The target was an acyl carrier protein from Micromonosporaceae.

Target sequence: MDEIEQMVRQVCAEALGRDDVGPTDDLVDAGLDSSLTIEVITRLQMQYGVDVLDEFFVEPTVAHLARAIQERSLPSTEG

Starting nanobody, numbered sequentially along the chain: QVQLQESGGGLVQAGGSLRLSCAASGRISDSYYIGWFRQAPGKEREFVATVNWARGRVVYADFVKGRFTLSRDNAKNMVYLQMNSLKPEDTAVYYCGAADFLRYGGGYKLYDYWGQGTQVTVSS

This is the structural model for those sequences.
């Protein structure tokens, strides 16, 4: 599990108040409502600079969001 | 609150093209996603493509591989799916679905407004 996937899992787990979120679990079924989802997407955008709300509406899973962040992240220039 | 009506399905030979239309009626807010899904006999409904109504960015399922293009016409409240290079495996009922990213609850399905579907049949 890469670092982005672990961060996405942690953000989702904190929003849901649970520690049992797997990478392929359906996050809406697990309890993310619209306002918790916006919180998650906003936190990920602040961390990685990428808005992945659209990808949530393709497949609402930790693994899918993490892959979207990896593919769309700008290369880091902070050093 | 939103009602969806698909059209444009039919019979086409492999390698051919079809353009599906989804007419949306009622009030469509900036928070809506409208997308295409399909269901072949004996299979689960599967995602094809979706667009955020206000932002216009389209996301496709991996199997599309550039063969299908989703577009929309804001003035007409229409969403289109241009399907090219059709294969027999694309045979299915195609559904237009809608989700509101401001108004769904946890524990429910994300897309909860659906049209009645339009049949696409691709002959070999």
């Amino acid at each position: 599990m890469d670092e982005i996937e672990q961060m996405v899992r942690q953000v989702c787990a904190e929003a849901l108040g649970r520690d049992d979120v797997g990478p392929t679990d359906d996050l809406v079924d697990a309890g993310l409502d619209s306002s918790l989802t916006i919180e998650v997407i906003t936190r990920l955008q602040m961390q990685y600079g990428v808005d992945v709300l659209d990808e949530f509406f393709v497949e609402p899973t930790v693994a899918h969001l993490a892959r979207a962040i990896q593919e769309r992240s700008l290369p880091s220039t902070e050093g | 609150q939103v009602q969806l009506q698909e059209s444009g399905g039919g019979l086409v030979q492999a390698g051919g093209s079809l353009r599906l239309s989804c007419a949306a009626s009622g009030r469509i807010s900036d928070s809506y996603y409208i997308g295409w899904f399909r269901q072949a006999p004996g299979k689960e409904r599967e995602f094809v493509a979706t667009v955020n109504w206000a932002r216009g960015r389209v996301v496709y399922a991996d199997f599309v591989k550039g063969r299908f293009t989703l577009s929309r016409d804001n003035a007409k409240n229409m969403v289109y799916l241009q399907m090219n290079s059709l294969k027999p495996e694309d045979t299915a009922v195609y559904y237009c679905g809608a989700a509101d990213f401001l108004r769904y609850g946890g524990g429910y399905k994300l897309y909860d407004y659906w049209g009645q579907g339009t049949q696409v049949t691709v002959s070999s």

Every structure and outcome here came from computer prediction, and none was confirmed by experiment.

## Candidate 1

With Ala99Ile, Gly106Asn, Tyr108Arg and Leu110Tyr made in CDR3, the binder was predicted to bind worse than the starting design. Ala99 had rested against target Phe57, and Leu110 against target Val28, Phe56 and Phe57, while Gly106 and Tyr108 only grazed the surface. The variant had no reliable pose, so contacts could not explain the loss. The starting design remained the running best.

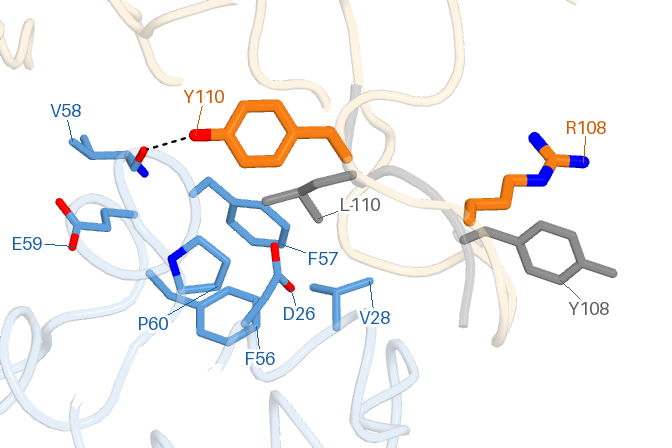
Leu110Tyr and Tyr108Arg near target Val28, Phe56 and Phe57, with old side chains gray, new ones orange and target residues blue. Here and below, any dashes link polar atoms that lie close in one sampled model; the text goes by what most predictions agree on, which may be fewer bonds.

## Candidate 2

Following Leu110Tyr alone, predicted binding was about as good as with the running best. The tyrosine kept target Val28 but lost Phe56 and Phe57. Meanwhile, binder Lys109 gained salt bridges to target Asp26 and Asp29, and binder Val59 reached target Asp54. These gains may have offset the lost hydrophobic packing. The change was not kept.

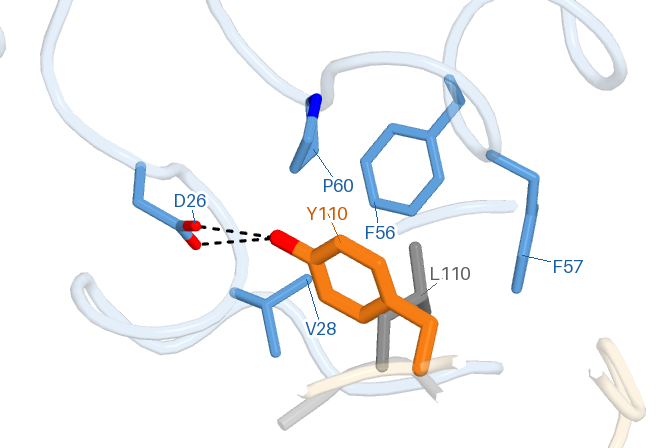
Leu110Tyr beside target Asp26, Val28, Phe56 and Phe57.

## Candidate 3

I'd call Tyr104Leu, in CDR3, a big winner for predicted binding. The tyrosine had lain against target Val28, Asp33, Ser34 and Phe57, hydrogen bonding to Thr37 and, through its backbone, to Ser34. Leucine gave up those bonds and Val28, but added packing on Thr37 and Phe56. Nearby, binder Phe101 gained packing and a backbone hydrogen bond with target Ser34, and binder Leu110 reached target Pro60.

A smaller nonpolar side chain probably let the loop settle better, even at the cost of its own hydrogen bonds. This became the running best.

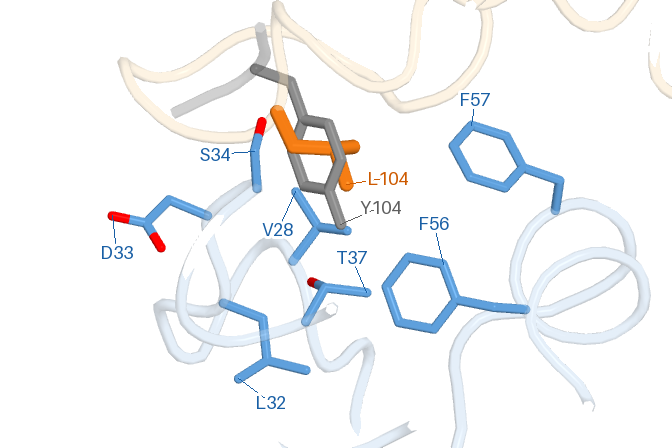
Tyr104Leu among target Asp33, Ser34, Thr37, Phe56 and Phe57.

## Candidate 4

When Arg103Leu and Leu110Phe were made in CDR3, the binder was expected to bind far worse. Position 103 only brushed target Ser34 either way. Phe110 added target Val28 and Phe56 to the leucine's contacts with Phe57 and Pro60, but binder Leu104 lost target Thr37. The ring may have displaced the loop, or losing a positive charge may have hurt against this acidic target. Neither change was kept.

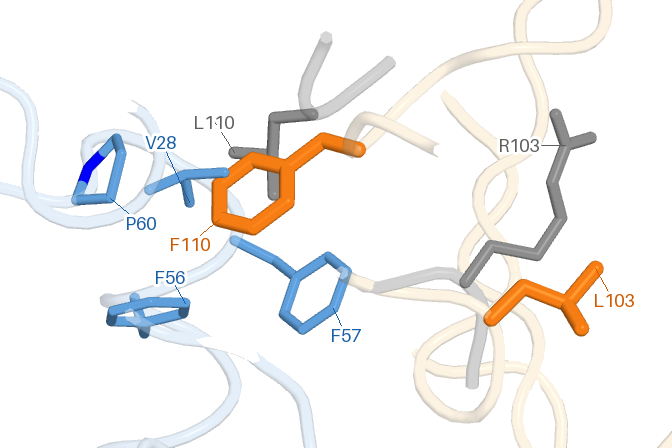
Leu110Phe and Arg103Leu, with target Val28, Phe56, Phe57 and Pro60.

## Candidate 5

Following Tyr111His in CDR3, predicted binding fell far below the running best. Tyr111 had both packed against target Phe57 and hydrogen bonded to its backbone. With histidine, no dependable pose emerged. The shorter, more polar ring probably could not do both jobs, and the tyrosine stayed.

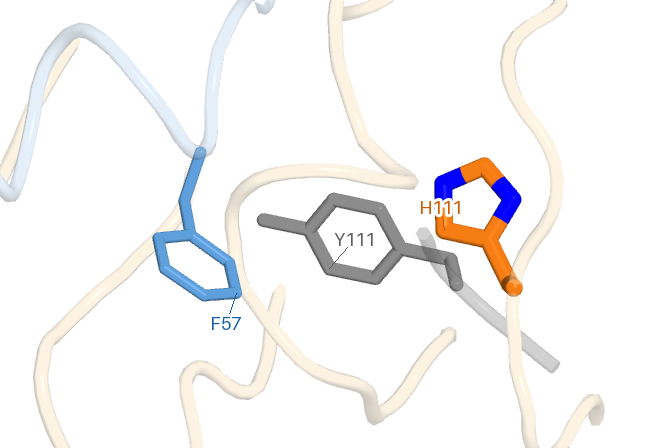
Tyr111His, overlaid on the earlier pose, beside target Phe57.

## Candidate 6

I'd call Leu104Tyr with Gly105Lys a heavy loser for predicted binding. The restored tyrosine recovered its hydrogen bonds to target Ser34 and Thr37, while neighboring Lys105 hardly met the target. Binder Leu102 and Gly107 regained backbone bonds too. However, binder Phe101 lost its bond to target Ser34, and in CDR2, Asn52 lost a hydrogen bond and Arg57 its packing, both with target Asp54. The result echoed candidate 3, though the lysine could have contributed. Both changes were dropped.

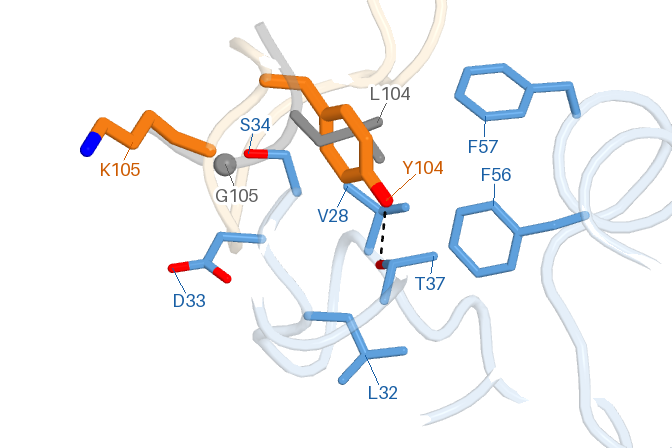
Leu104Tyr and Gly105Lys near target Asp33, Ser34 and Thr37.

## Candidate 7

With Leu104Gln made, the binder was predicted to bind far worse. Leucine had packed across target Asp33, Ser34, Thr37, Phe56 and Phe57, whereas glutamine merely skimmed Ser34. Binder Asn52 and Arg57 again lost contacts with target Asp54, although binder Tyr33 gained a bond to its backbone. Glutamine is close to leucine in size, which suggested that this spot needed nonpolar character as well as a fit. Leucine stayed.

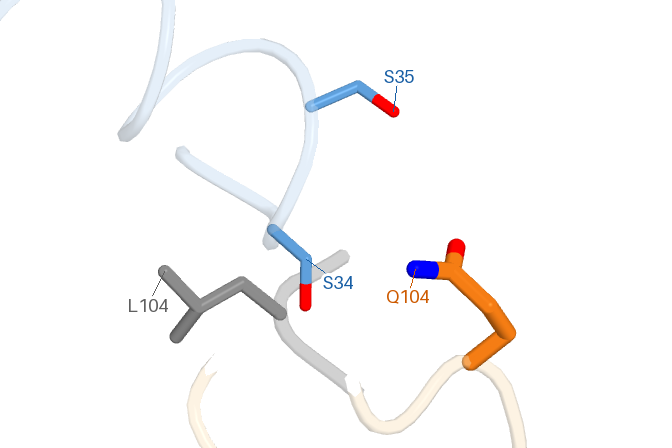
Leu104Gln near target Ser34 and Ser35, with the old binder overlaid on the new pose.

## Candidate 8

Following Leu102Glu, Tyr108His, Leu110Ile and Tyr111Phe in CDR3, computed binding was far weaker. Positions 102 and 108 stayed at the fringe, and Ile110 added packing on target Val28 and Phe56. Phe111, lacking tyrosine's hydroxyl, lost the bond to the backbone of target Phe57 and most of the packing there. That was a plausible cause, as was adding glutamate near an acidic surface, but neither was isolated. Nothing was kept.

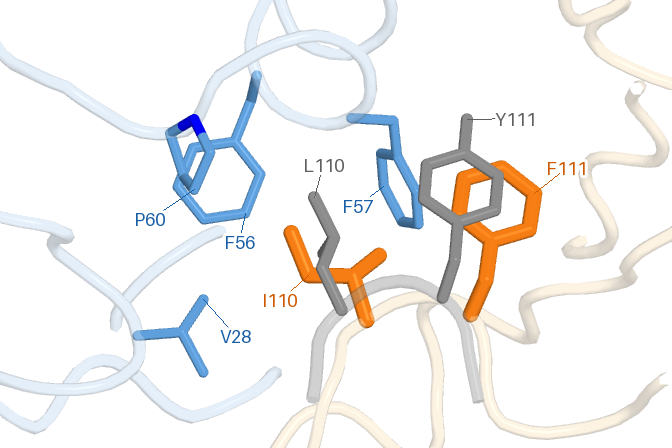
Leu110Ile and Tyr111Phe with target Val28, Phe56, Phe57 and Pro60.

## Candidate 9

I'd call Asn52Val with Arg57Tyr, both in CDR2, a major loser for predicted binding. Asn52 had hydrogen bonded to target Asp54. Binder Arg57 had formed salt bridges with target Asp54 and Glu55, despite sitting near the like-charged Arg72. The variant found no convincing pose, perhaps because valine cannot donate a side-chain hydrogen bond and tyrosine carries no positive charge. The pair was discarded.

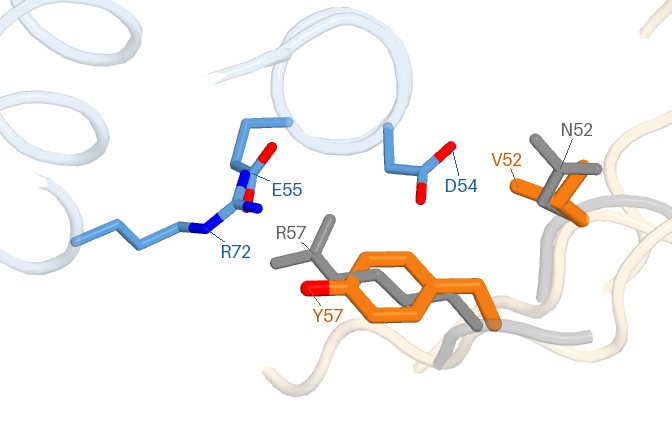
Arg57Tyr and Asn52Val, overlaid on the earlier pose, near target Asp54, Glu55 and Arg72.

## Candidate 10

When Tyr33Lys, Thr50Phe, Val59Ala and Tyr108Leu were made, the binder was expected to bind far worse. Tyr33, in CDR1, had hydrogen bonded to target Asp54 and packed on Asp54 and Phe57. In CDR2, Val59 had leaned on target Val58, while Thr50, like Tyr108 in CDR3, made little contact. No trustworthy pose remained to apportion the blame, and all four changes were dropped.

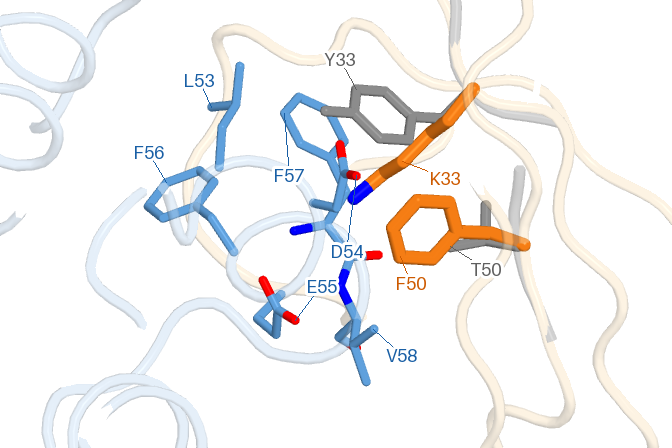
Tyr33Lys and Thr50Phe, overlaid on the earlier pose, near target Asp54, Phe57 and Val58.

## Candidate 11

Following Tyr33Phe, Ala99Phe, Leu102Glu and Leu104Asp, predicted binding was far poorer, with no reliable pose. The binder lost the hydroxyl that had bonded to target Asp54, and put a large ring where alanine had met target Phe57. It also gained acidic side chains near target Asp33, one replacing the well-packed Leu104. Any of these could have hurt, and none was kept.

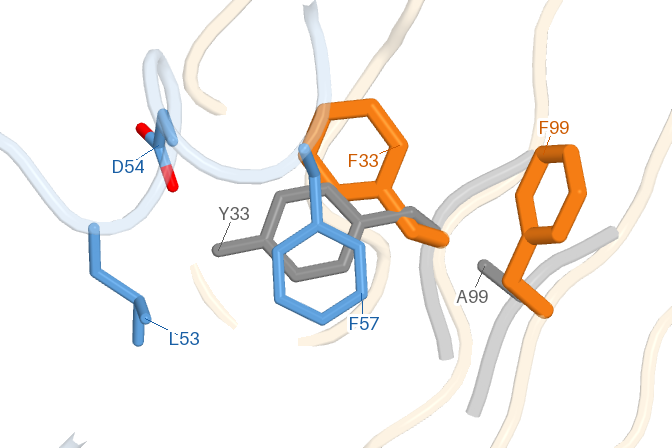
Tyr33Phe and Ala99Phe, overlaid on the earlier pose, beside target Leu53, Asp54 and Phe57.

## Candidate 12

I'd call Phe101Leu with Asp112Ala, both in CDR3, a winner for predicted binding. Leu101 stopped packing on target Ser34 but kept its backbone bond there, along with the phenylalanine's packing on Thr37, Ile38, Leu53 and Phe57. Binder Leu102, Arg103 and Leu104 all gained backbone hydrogen bonds to target Ser34. Position 112 had no lasting contact before or after.

The smaller side chain may have let the loop close around the serine, and removing an aspartate may have eased charge repulsion. The two were not tested apart, and both entered the new running best.

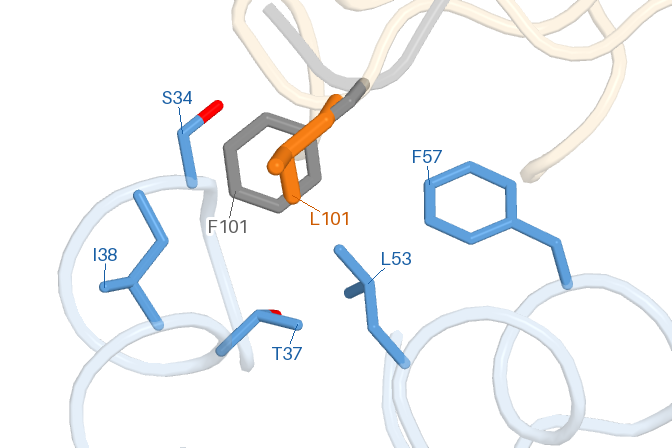
Phe101Leu among target Ser34, Thr37, Ile38, Leu53 and Phe57.

## Candidate 13

With Arg55Gly in CDR2 and Leu110Ile in CDR3, the binder was predicted to bind far worse. Glycine gave up the arginine's salt bridge to target Asp54, and binder Arg57 stopped packing on that residue. Ile110 touched the same target residues as leucine had: Val28, Phe56, Phe57 and Pro60. Glycine may have loosened CDR2, or isoleucine's branching may have fitted less well. Neither was retained.

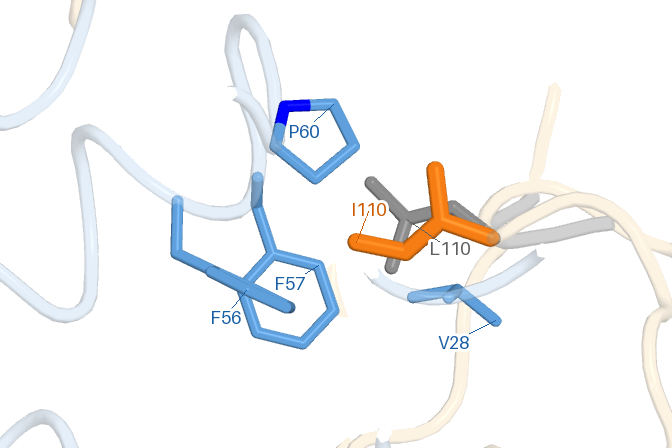
Leu110Ile against target Val28, Phe56, Phe57 and Pro60.

## Candidate 14

Following Tyr33Leu, computed binding fell far short of the running best, and no credible pose was found. This lone change isolated the CDR1 tyrosine, whose ring had packed on target Asp54 and Phe57 while its hydroxyl bonded to Asp54. A purely nonpolar side chain apparently could not replace that combination. Tyr33 stayed.

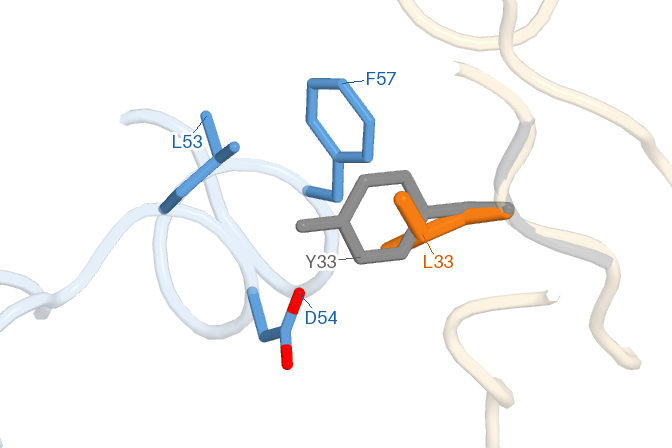
Tyr33Leu beside target Leu53, Asp54 and Phe57.

## Candidate 15

I'd call Leu101Asn, Leu104Tyr, Leu110Tyr and Tyr111Arg together a severe loser for predicted binding. All four original CDR3 residues had packed on target Phe57, and Leu101 had also covered target Ile38 and Leu53. Polar or bulkier replacements probably disrupted this hydrophobic cluster, though the uncertain pose left the details unknown. The running best stood.

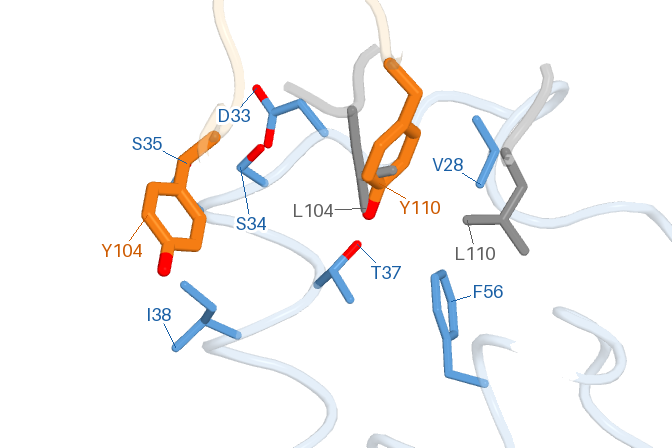
Leu110Tyr and Leu104Tyr, overlaid on the earlier pose, near target Val28, Ser34, Thr37 and Phe56.

## Candidate 16

When Tyr33Phe, Leu101Lys, Tyr108Ala and Tyr111Asn were made, the binder was expected to bind far worse and had no settled pose. Tyr108 had been peripheral, but the other changes removed the tyrosine hydroxyls serving target Asp54 and Phe57 and put a charge where leucine had met target Ile38 and Leu53. Their separate effects could not be told apart, and none was kept.

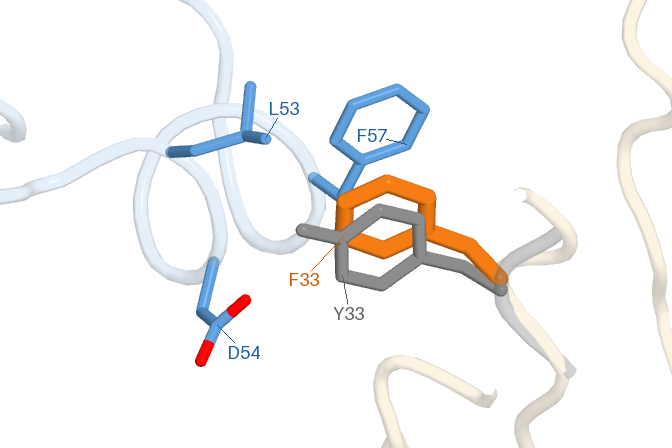
Tyr33Phe, overlaid on the earlier pose, near target Leu53, Asp54 and Phe57.

## Candidate 17

Following Tyr32Phe, Arg55Ser, Gly105Asn and Tyr108Ser, predicted binding was better than with the running best. Position 32 in CDR1 stayed off the target, and position 105 remained marginal. Ser108 formed a backbone-to-backbone hydrogen bond with target Asp29, and binder Gly107 made one with target Val28. Salt bridges were lost from binder position 55 to target Asp54 and from binder Lys109 to target Asp29.

The smaller residue at 108 may have let the backbones pair, though no single change could be credited. The Arg55 salt bridge was evidently dispensable in this setting. All four changes were kept.

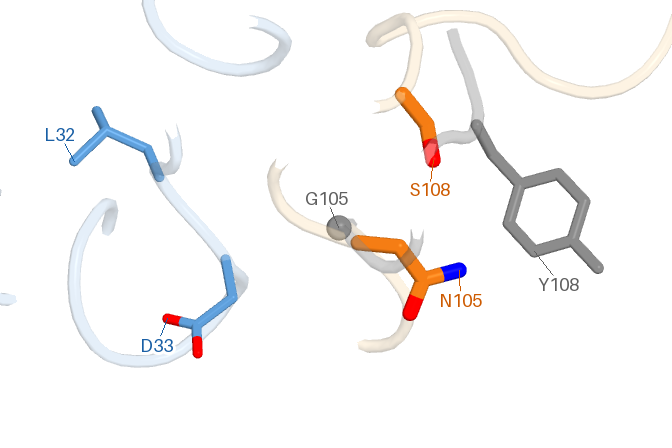
Gly105Asn and Tyr108Ser near target Leu32 and Asp33.

## What the predictions favored

Candidate 17 was the best design overall and was predicted to bind far better than the start, with a confidently modelled interface. It carried Tyr32Phe, Arg55Ser, Phe101Leu, Tyr104Leu, Gly105Asn, Tyr108Ser and Asp112Ala.

Final sequence: QVQLQESGGGLVQAGGSLRLSCAASGRISDSFYIGWFRQAPGKEREFVATVNWASGRVVYADFVKGRFTLSRDNAKNMVYLQMNSLKPEDTAVYYCGAADLLRLNGGSKLYAYWGQGTQVTVSS

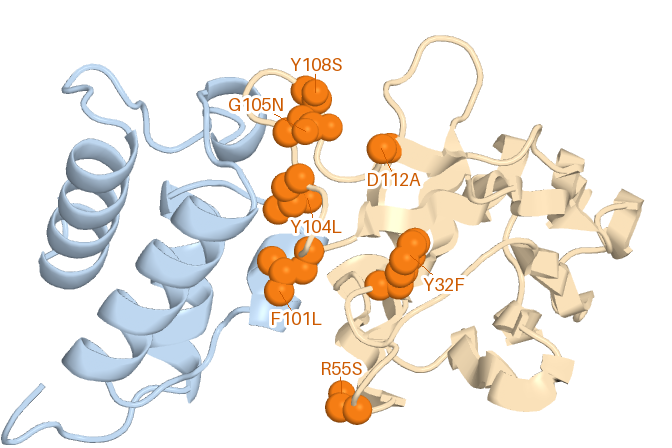
The final complex, with the target pale blue, the binder pale orange and side chains that differ from the start as orange spheres.

The predictions favored compact nonpolar side chains on the target's hydrophobic surface. Binder Leu101 covered target Thr37, Ile38, Leu53 and Phe57, Leu104 lay against target Asp33, Ser34 and Thr37, and Leu110 met target Val28, Phe56, Phe57 and Pro60. Binder Ala99 also touched target Phe57, while framework Phe47 and CDR2 Val59 held target Val58. The best designs bonded the CDR3 backbone at 101 to 104 to target Ser34, and the final one added backbone pairing from 107 and 108 to target Val28 and Asp29.

They also favored tyrosine at binder positions 33 and 111, where a ring packed on target Phe57 and a hydroxyl bonded to target Asp54 or the Phe57 backbone, respectively. The target's acidic Asp54 and Glu55 were served by a hydrogen bond donor at binder 52 and a positive charge at binder 57, although those two were only tested together.

The clearest things to avoid were replacing either tyrosine and putting a bulky or polar residue at 104. Polar residues at 101, larger ones at 99 and added acids in CDR3 appeared only in losing combinations, so they were weaker warnings. Extra contacts alone did not guarantee better predicted binding, and the gains came with smaller CDR3 side chains that seemed to let the loop sit closer.